Editing a minibinder against a Campylobacter acetyltransferase

A surface that places aromatic rings beside acidic groups poses a chemical problem: a binder must cover the nonpolar parts without stripping water from charges that it cannot pair. The site on this GNAT family acetyltransferase from Campylobacter was such a surface, with aromatic side chains on its strands and aspartates in an adjoining loop.

Target sequence: MEFEILENSADFKPSDLNEIMVSIGWDTEQNAASVPPHETYRVWRTYDYVAIAKTQGKTVGVLEAFCDRDNFATSYLYCVIVHKDYQRRGIGTALVNAFNKRFAHTTTFVVTPLHKAEGAGEFLQKCGFKDASEHFTVHMRKRNSI

Starting minibinder, 65 residues: NKSWEPMKFLAFLLFKFRYTGRNSVSRAQFERYVEILARLTGMSYERAERILRDFLERNLGVRIE

Structure prediction before any mutation:
Amino acid sequence: MEFEILENSADFKPSDLNEIMVSIGWDTEQNAASVPPHETYRVWRTYDYVAIAKTQGKTVGVLEAFCDRDNFATSYLYCVIVHKDYQRRGIGTALVNAFNKRFAHTTTFVVTPLHKAEGAGEFLQKCGFKDASEHFTVHMRKRNSI
Amino acid sequence: NKSWEPMKFLAFLLFKFRYTGRNSVSRAQFERYVEILARLTGMSYERAERILRDFLERNLGVRIE
């Protein structure tokens, strides 16, 4: 499948981004349809870095990130998603590769919620990320049942 | 539900400050973090500022310059 990666580009249709979210189950069609286009562009401007993947004029993938402005040399890969019908075609890898090339000078952190992250660990490891649990432990006590 | 968005961003800040060992953040960078949290979650700037100041100062021991 032929696609291109555009970095820090506003050349996307907001409804395409909403469709990605719906396709992977992170949003509903009803809720996505209620988001006005100017809000999507406002959210886009919040990130320090955005990469999009386009095929035949359609945006089918997005990567969003933050980078420290005061030269701590760290970055945060906030989100990388690909439309369900366009997955397993190298788009996600191409998005992360573009990010990694641009931010190779930083230590990059990624936080993925386990219930939304099936397969994310294997994908990130193939893209050069390592499990950081040697630096941290996390403990939790769930609330009592209601 | 927007509760996950602040958790992800706060986890990033935790990892960053503990990994780098830095104990301060410039006013400009703090204000940028507040803007990010507010925009990602839809909360007011004032509420995001209170949450982040408390998190950085009380929980992480990071001084805001």
């Amino acid at each position: 499948m032929e696609f291109e990666i555009l970095e820090n580009s506003a050349d996307f249709k907001p409804s395409d981004l909403n469709e990605i979210m719906v396709s992977i189950g992170w949003d509903t069609e009803q809720n996505a349809a209620s988001v006005p286009p100017h809000e999507t562009y406002r959210v886009w401007r919040t990130y320090d870095y955005v990469a999009i993947a386009k095929t035949q004029g359609k945006t089918v993938g997005v990567l969003e990130a933050f980078c420290d402005r005061d030269n701590f040399a760290t970055s945060y890969l906030y989100c990388v998603i690909v439309h369900k019908d366009y997955q397993r075609r190298g788009i996600g890898t191409a998005l992360v590769n573009a990010f990694n090339k641009r931010f190779a000078h930083t230590t990059t952190f990624v936080v993925t919620p386990l219930h939304k992250a099936e397969g994310a660990g294997e994908f990130l490891q193939k893209c050069g990320f390592k499990d950081a649990s040697e630096h941290f432990t996390v403990h939790m006590r769930k609330r009592n049942s209601i | 539900n927007k509760s996950w968005e602040p958790m992800k961003f706060l986890a990033f800040l935790l990892f960053k400050f503990r990994y780098t060992g830095r104990n301060s953040v410039s006013r400009a960078q703090f204000e940028r973090y507040v803007e990010i949290l507010a925009r990602l979650t839809g909360m007011s700037y004032e509420r995001a500022e209170r949450i982040l100041r408390d998190f950085l100062e009380r929980n992480l021991g990071v001084r805001i310059e």

Every binding verdict here came from a predicted interface, so structures and outcomes alike were computed rather than measured. At the start, the binder's first helix lay across target Y76, Y78 and F109, while its second met target T46, D48, F66 and the loop around D68. A script chose edits to the binder, and each candidate was built on and compared with the working design, the best one so far.

The first candidate, F15A, was expected to leave binding about as it was. In the first helix, binder F15 had rested against target F109, V111 and F136. Alanine gave up V111 but still reached both phenylalanines, suggesting that the ring added little in this setting. The edit was not kept.

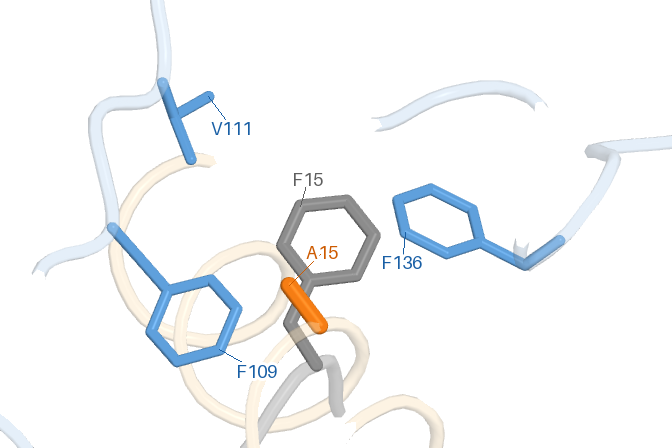
F15A beside target F109, V111 and F136, with the old side chain gray, the new one orange and target residues blue. Throughout, dashed lines are the polar contacts of just the one model drawn; the text follows the consensus of the predictions, so the two can differ.

R18Y/R22Y/R32Y/L40K seemed, in the model, to diminish affinity sharply. Binder R18 and R22 had touched target F136 and F72 respectively, binder R32 had formed a salt bridge with target D48, and binder L40 had sat among target Y47, F66 and Y78. The variant could not be placed reliably. A lost charge pair or a lysine among aromatic rings could explain this, but no edit was isolated, and all were dropped.

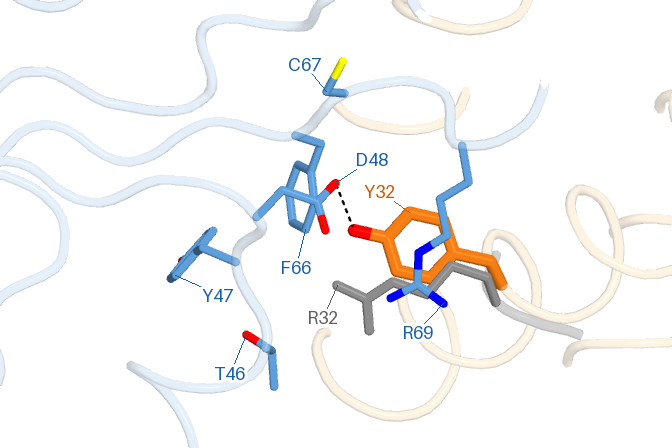
R32Y with target T46, D48, F66 and R69.

Versus the working design, F12Y/Q29R was predicted to bind about equally well. Binder Y12 kept the phenylalanine's packing against target Y76 and F109, touched S75, and added hydrogen bonds to D68 and T74. In the second helix, binder R29 traded glutamine's contacts with target R69 and D70 for a salt bridge to D68. Such polar contacts may only have repaid the cost of displacing water, and the pair was not adopted.

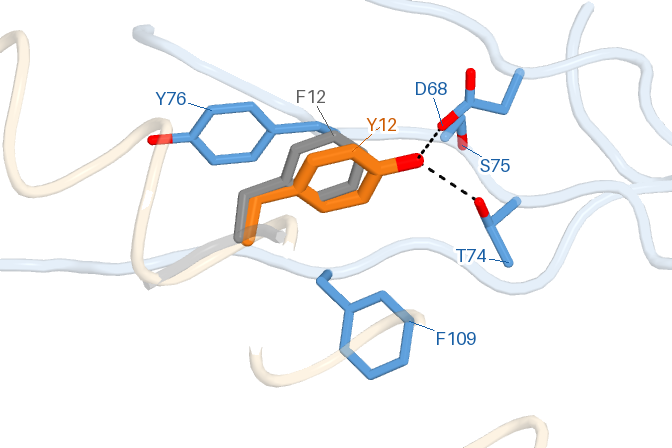
F12Y among target D68, T74, S75, Y76 and F109.

In the P6E/F9W variant, predicted recognition of the target was better. Binder F9, in the first helix, had only grazed target Y76, whereas the larger tryptophan lay against both Y76 and F66. Binder position 6 had no lasting target contact before or after, although removing a proline can steady a helix. The added aromatic packing was the more visible explanation, but either edit could have contributed. Both entered the working design.

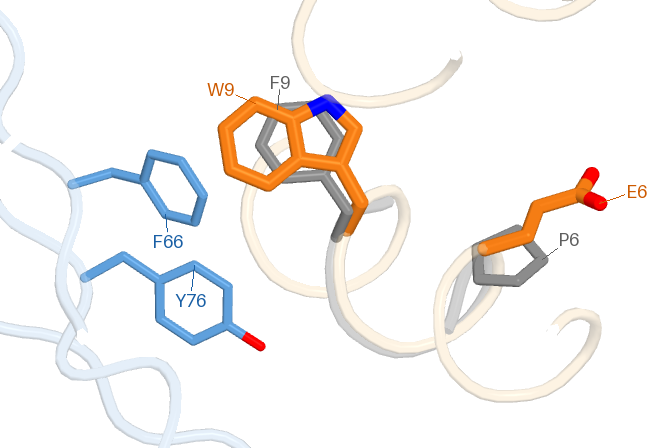
P6E/F9W with target F66 and Y76.

K16E was expected to weaken binding greatly. From the first helix, binder K16 had formed salt bridges with target D68 and D70. Glutamate hydrogen-bonded to target T74 but set a negative charge next to D68. Turning attraction into repulsion probably outweighed the gains elsewhere, including a bridge from binder R22 to target D68. Lysine stayed.

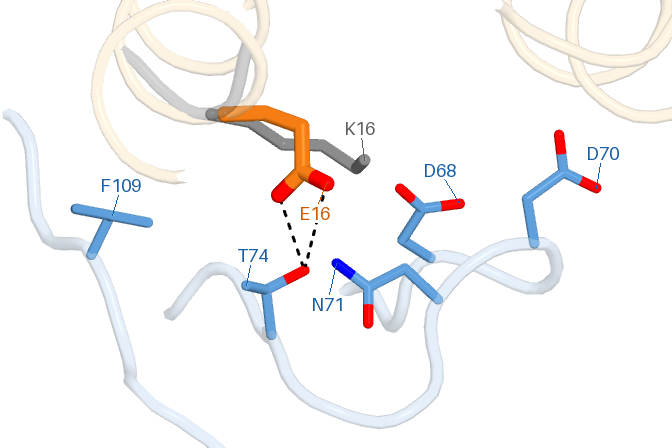
K16E near target D68, D70 and T74.

L40F seemed to diminish predicted affinity. On the binder's second helix, phenylalanine retained leucine's contacts with target Y47, F66 and Y78 and added T46. Elsewhere, binder K16 lost its bridge to target D70, and binder T20 and R22 left target F72, though other loop contacts formed. The bulkier ring may have shifted how the binder sat. Leucine was retained.

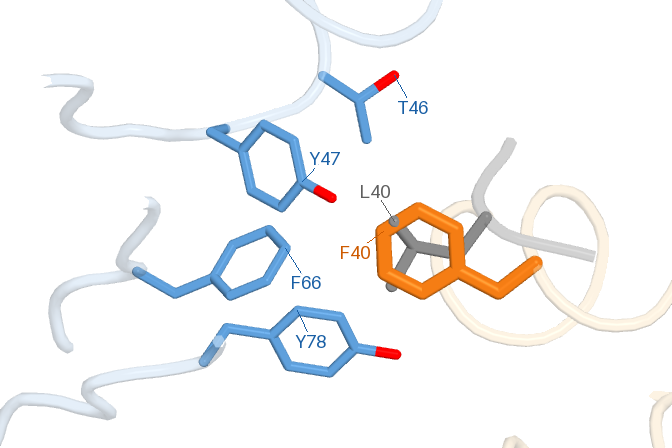
L40F among target T46, Y47, F66 and Y78.

Compared with the working design, F15P was computed to bind far worse. Binder F15 had been covering target F109, V111, F136 and V138, and the proline variant found no dependable placement. Proline lacks the backbone hydrogen that a helix needs. Since alanine had been tolerated here, a disrupted helix was a likelier cause than the missing ring. The edit was discarded.

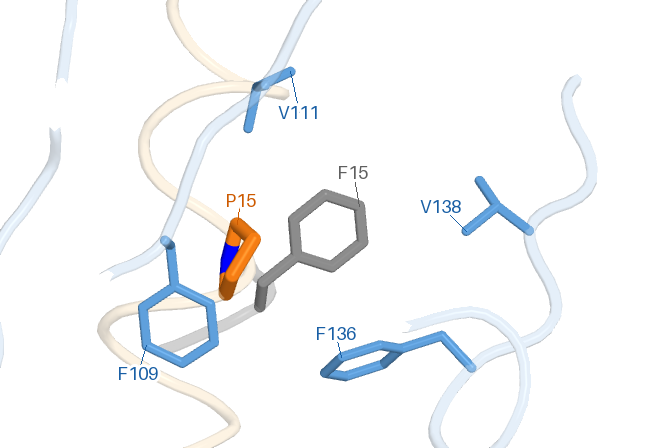
F15P laid onto the earlier design's pose, with target F109, V111, F136 and V138.

When F15A was tried again, now alongside binder E6 and W9, modelled recognition of the target was better. Alanine touched only target F109, but binder F12 gained contacts with target L77, Y78 and V110. Trimming one ring may have let its neighbor settle closer in this background, which would explain why a previously neutral edit helped. F15A was carried forward.

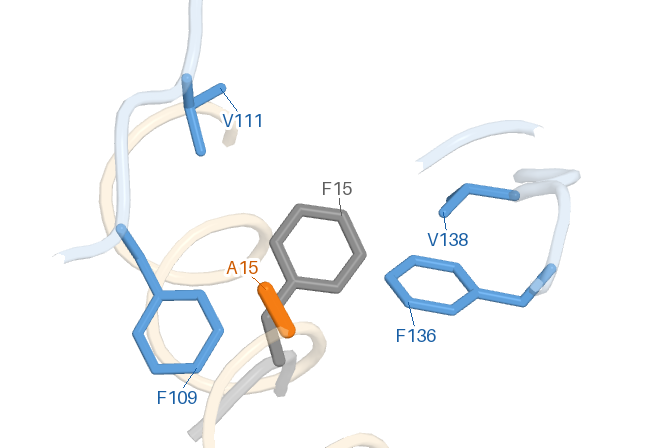
F15A with target F109, V111, F136 and V138.

T20A/L40E was expected to weaken binding severely. Binder T20 had no persistent target contact in this design, while binder L40 was nestled against target Y47, F66 and Y78. No trustworthy complex emerged. Burying a carboxylate among those rings would be costly, making L40E the stronger suspect, though it was not tested alone. Neither edit was kept.

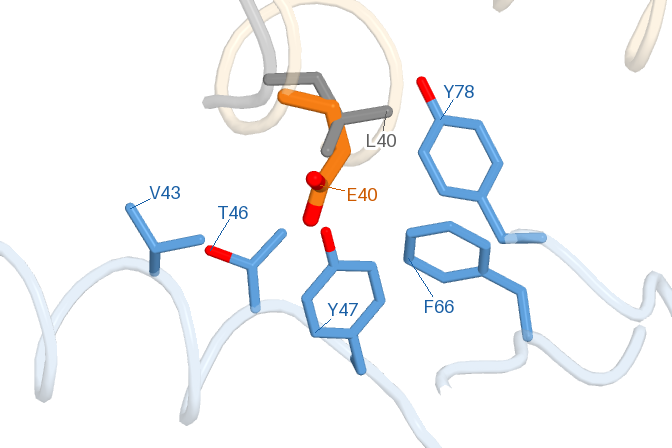
L40E superimposed on the earlier design's pose, near target Y47, F66 and Y78.

R47E seemed to leave computed affinity intact. In the third helix, binder R47 had stood near the like charge of target R143, and glutamate turned that encounter into a salt bridge. The contacts did not explain why this brought no gain, although charge pairs exposed to water are often worth little. The working design was unchanged.

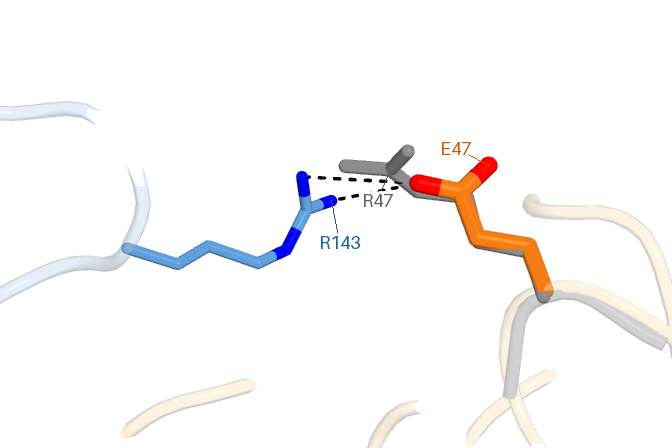
R47E beside target R143.

Against the working design, F12E/I51V was predicted to bind much worse. Binder F12 had spread across target Y76, L77, Y78, F109, V110 and V111, while binder I51, in the third helix, had touched target R143. The variant's position was uncertain. Putting a charge on that largely nonpolar patch looked more damaging than shortening an isoleucine, but the effects were not separated. Both edits were rejected.

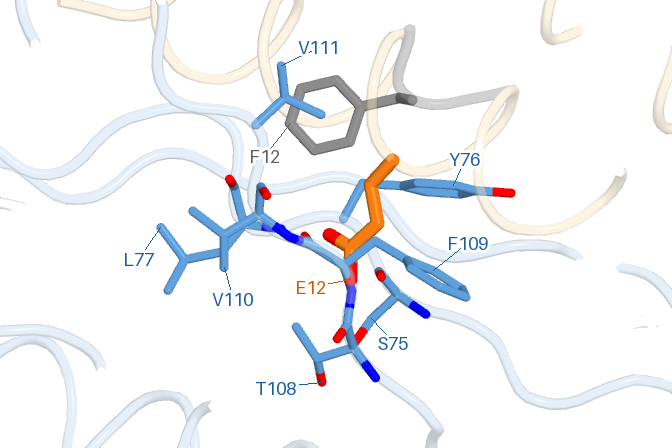
F12E laid onto the earlier design's pose, with target Y76, L77, F109 and V111.

In the K16Q/L40A variant, predicted recognition was far poorer. Binder K16 had paired with target D68 and leaned on T74, Y76 and F109, while binder L40 had filled the space by target Y47, F66 and Y78. The new contacts could not be read with confidence. Loss of the positive charge, the nonpolar bulk or both could have been responsible, and the candidate was set aside.

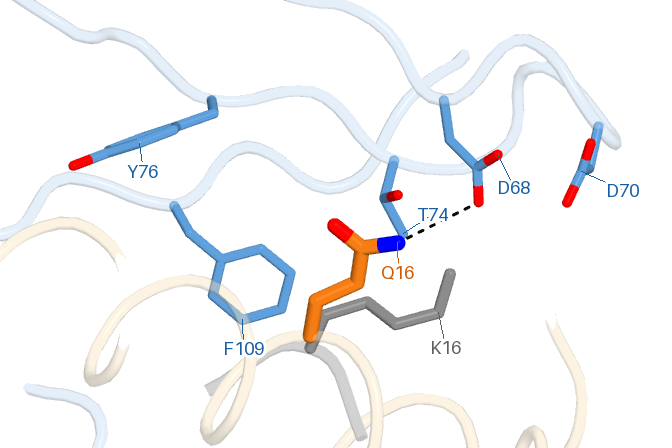
K16Q with target D68, D70, T74, Y76 and F109.

Y33L/R39E was expected to weaken binding by a wide margin. On the second helix, binder Y33 had hydrogen-bonded to target D68 and Y76. Binder R39 had done so to target T46 and the backbone of R42, despite sharing that arginine's charge. The variant gave no reliable arrangement. Neither new side chain could donate those bonds, which may have outweighed any relief of repulsion. Both original residues stayed.

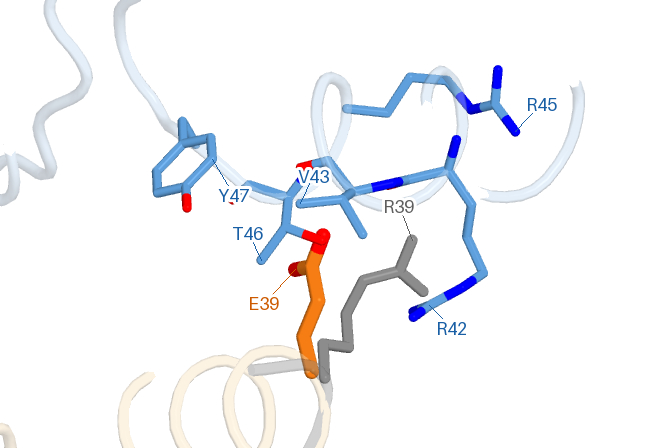
R39E overlaid on the earlier design's pose, near target R42 and T46.

R32L seemed to diminish modelled affinity steeply. Binder R32 had reached from the second helix to pair with target D48 and hydrogen-bond to the backbone of T46. Leucine kept only the packing against target R69. Although the edit removed a like charge near that residue, the lost polar contacts apparently mattered much more, and arginine was retained.

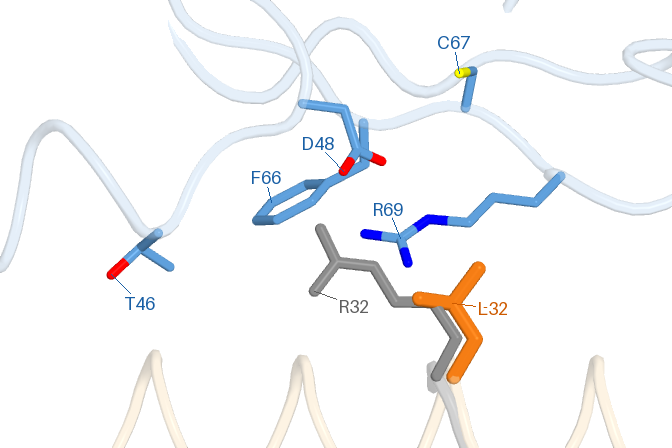
R32L with target T46, D48 and R69.

Versus the working design, Y19F/T20S was computed to bind worse. Near the end of the first helix, binder F19 touched target T107 and F109 just as tyrosine had, and binder position 20 made no steady target contact either way. The contacts did not account for the decline, and these conservative edits were dropped.

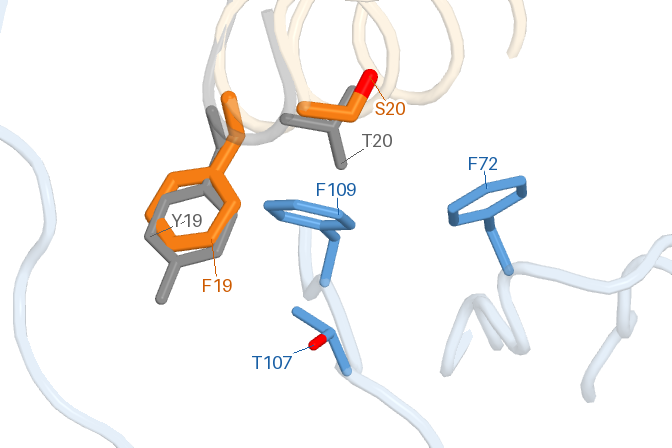
Y19F/T20S near target F72, T107 and F109.

In the W9Y variant, recognition of the target was predicted to be poorer. Tyrosine still met target Y76 but no longer reached F66, and binder F12 lost its contacts with target L77, Y78 and V110. This single edit supported the idea that tryptophan's broader ring was useful in itself, spanning a gap that neither tyrosine nor phenylalanine had. Binder W9 remained.

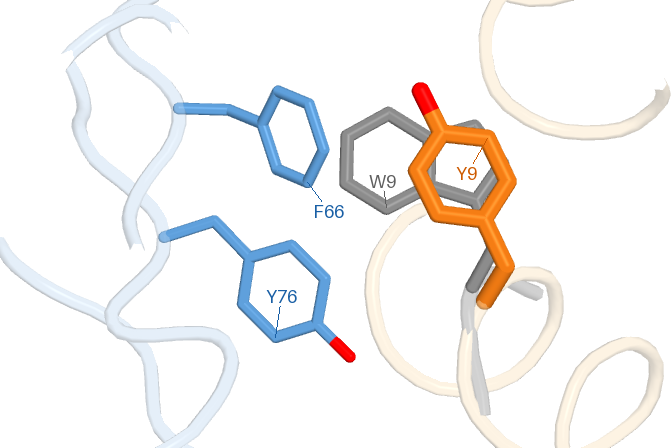
W9Y beside target F66 and Y76.

W4E was expected to improve binding. At the start of the first helix, binder W4 had rested on target loop residues P113 and H115. Glutamate preserved the contact with target P113, hydrogen-bonded to H115 and formed a salt bridge with K116. An acid probably suited this loop because both a hydrogen-bond partner and a positive charge were within reach. W4E joined the working design.

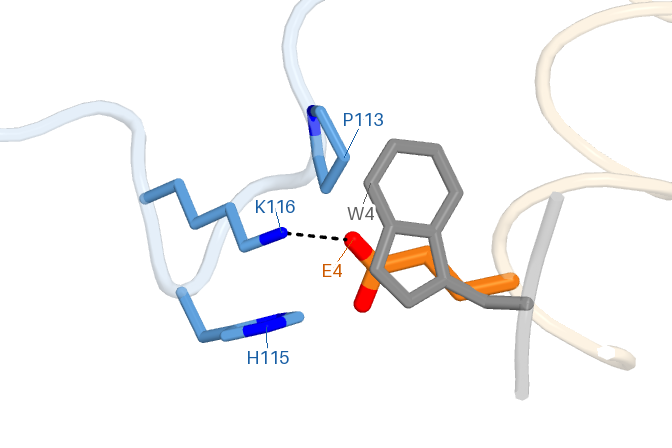
W4E with target P113, H115 and K116.

E5V/F12Y/R22Q/Q29R seemed to enhance predicted affinity. Binder V5 gave up glutamate's hydrogen bond to target Y78 and only brushed that ring. Binder Y12 kept target Y76 and F109 but exchanged its other packing for contact with S75 and hydrogen bonds to D68 and T74. In the binder's loop, Q22 lay against target F72, where arginine had merely skimmed target N71. Binder R29 replaced hydrogen bonds to the backbone of target R69 and D70 with a salt bridge to D68. Since F12Y/Q29R had been neutral earlier, the gain could have come from the other edits, the changed background or their combination. All four were kept.

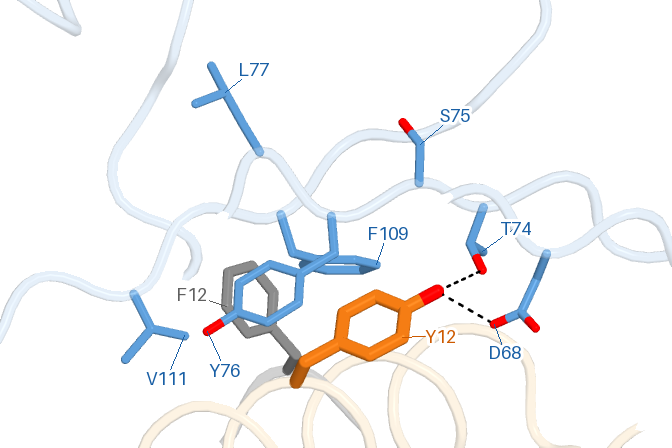
F12Y with target D68, T74, Y76, F109 and V111.

Relative to the working design, Y19T/R29K was predicted to bind worse. Binder T19 still touched target F109 but fell short of T107 and H135, while binder K29 preserved the salt bridge to target D68. Binder M7 also lost contact with target P113. The missing tyrosine ring was a plausible cause, though the lysine could have contributed, and neither edit was taken up.

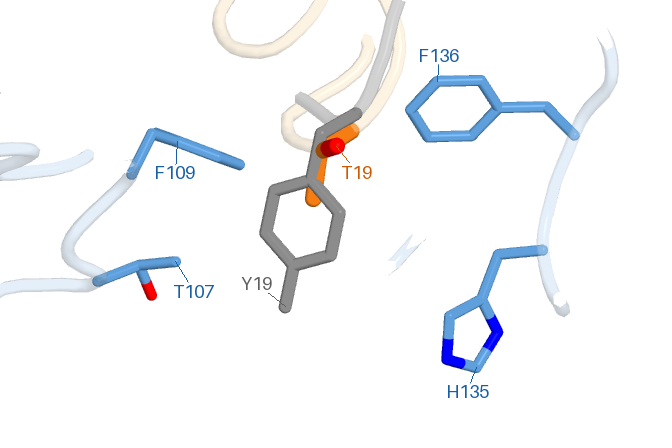
Y19T near target T107, F109, H135 and F136.

The best design overall therefore carried W4E/E5V/P6E/F9W/F12Y/F15A/R22Q/Q29R. It was predicted to bind far better than the starting minibinder, and its interface was modelled with confidence.

Final sequence: NKSEVEMKWLAYLLAKFRYTGQNSVSRARFERYVEILARLTGMSYERAERILRDFLERNLGVRIE

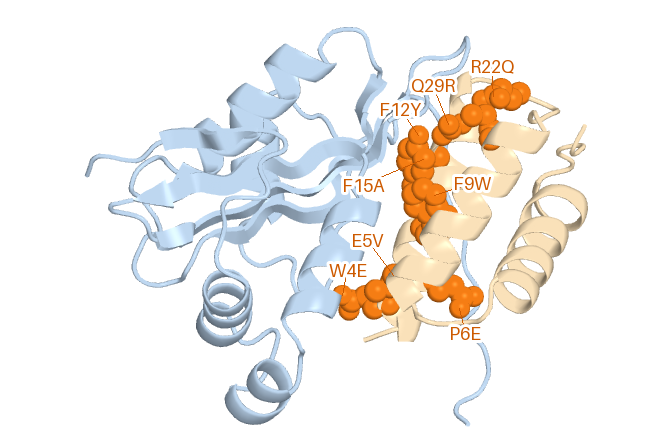
The whole final complex, with the target pale blue, the binder pale orange and side chains that differ from the start as orange spheres.

The predictions favored a binder that covered the target's aromatic strands with side chains of well-matched size. On the binder, that meant tryptophan at 9 to span target F66 and Y76, an aromatic ring at 12 over target Y76 and F109, and leucine at 40 among target Y47, F66 and Y78. Alanine was preferred at binder position 15 once P6E/F9W was present. Tyrosine appeared worth keeping at 19, though it was only changed alongside other edits.

Around that core, the predictions favored complementary charges: binder K16 toward target D68 and D70, binder R32 toward target D48, and binder E4 toward target H115 and K116. Binder Y12, R29 and Y33 also engaged target D68, but their separate contributions were not established. The changes most clearly disfavored in the binder were an acid at 16, leucine in place of R32, proline at 15, a smaller ring at 9 and phenylalanine at 40. Combined edits also argued, less directly, against placing a charge at binder positions 12 or 40.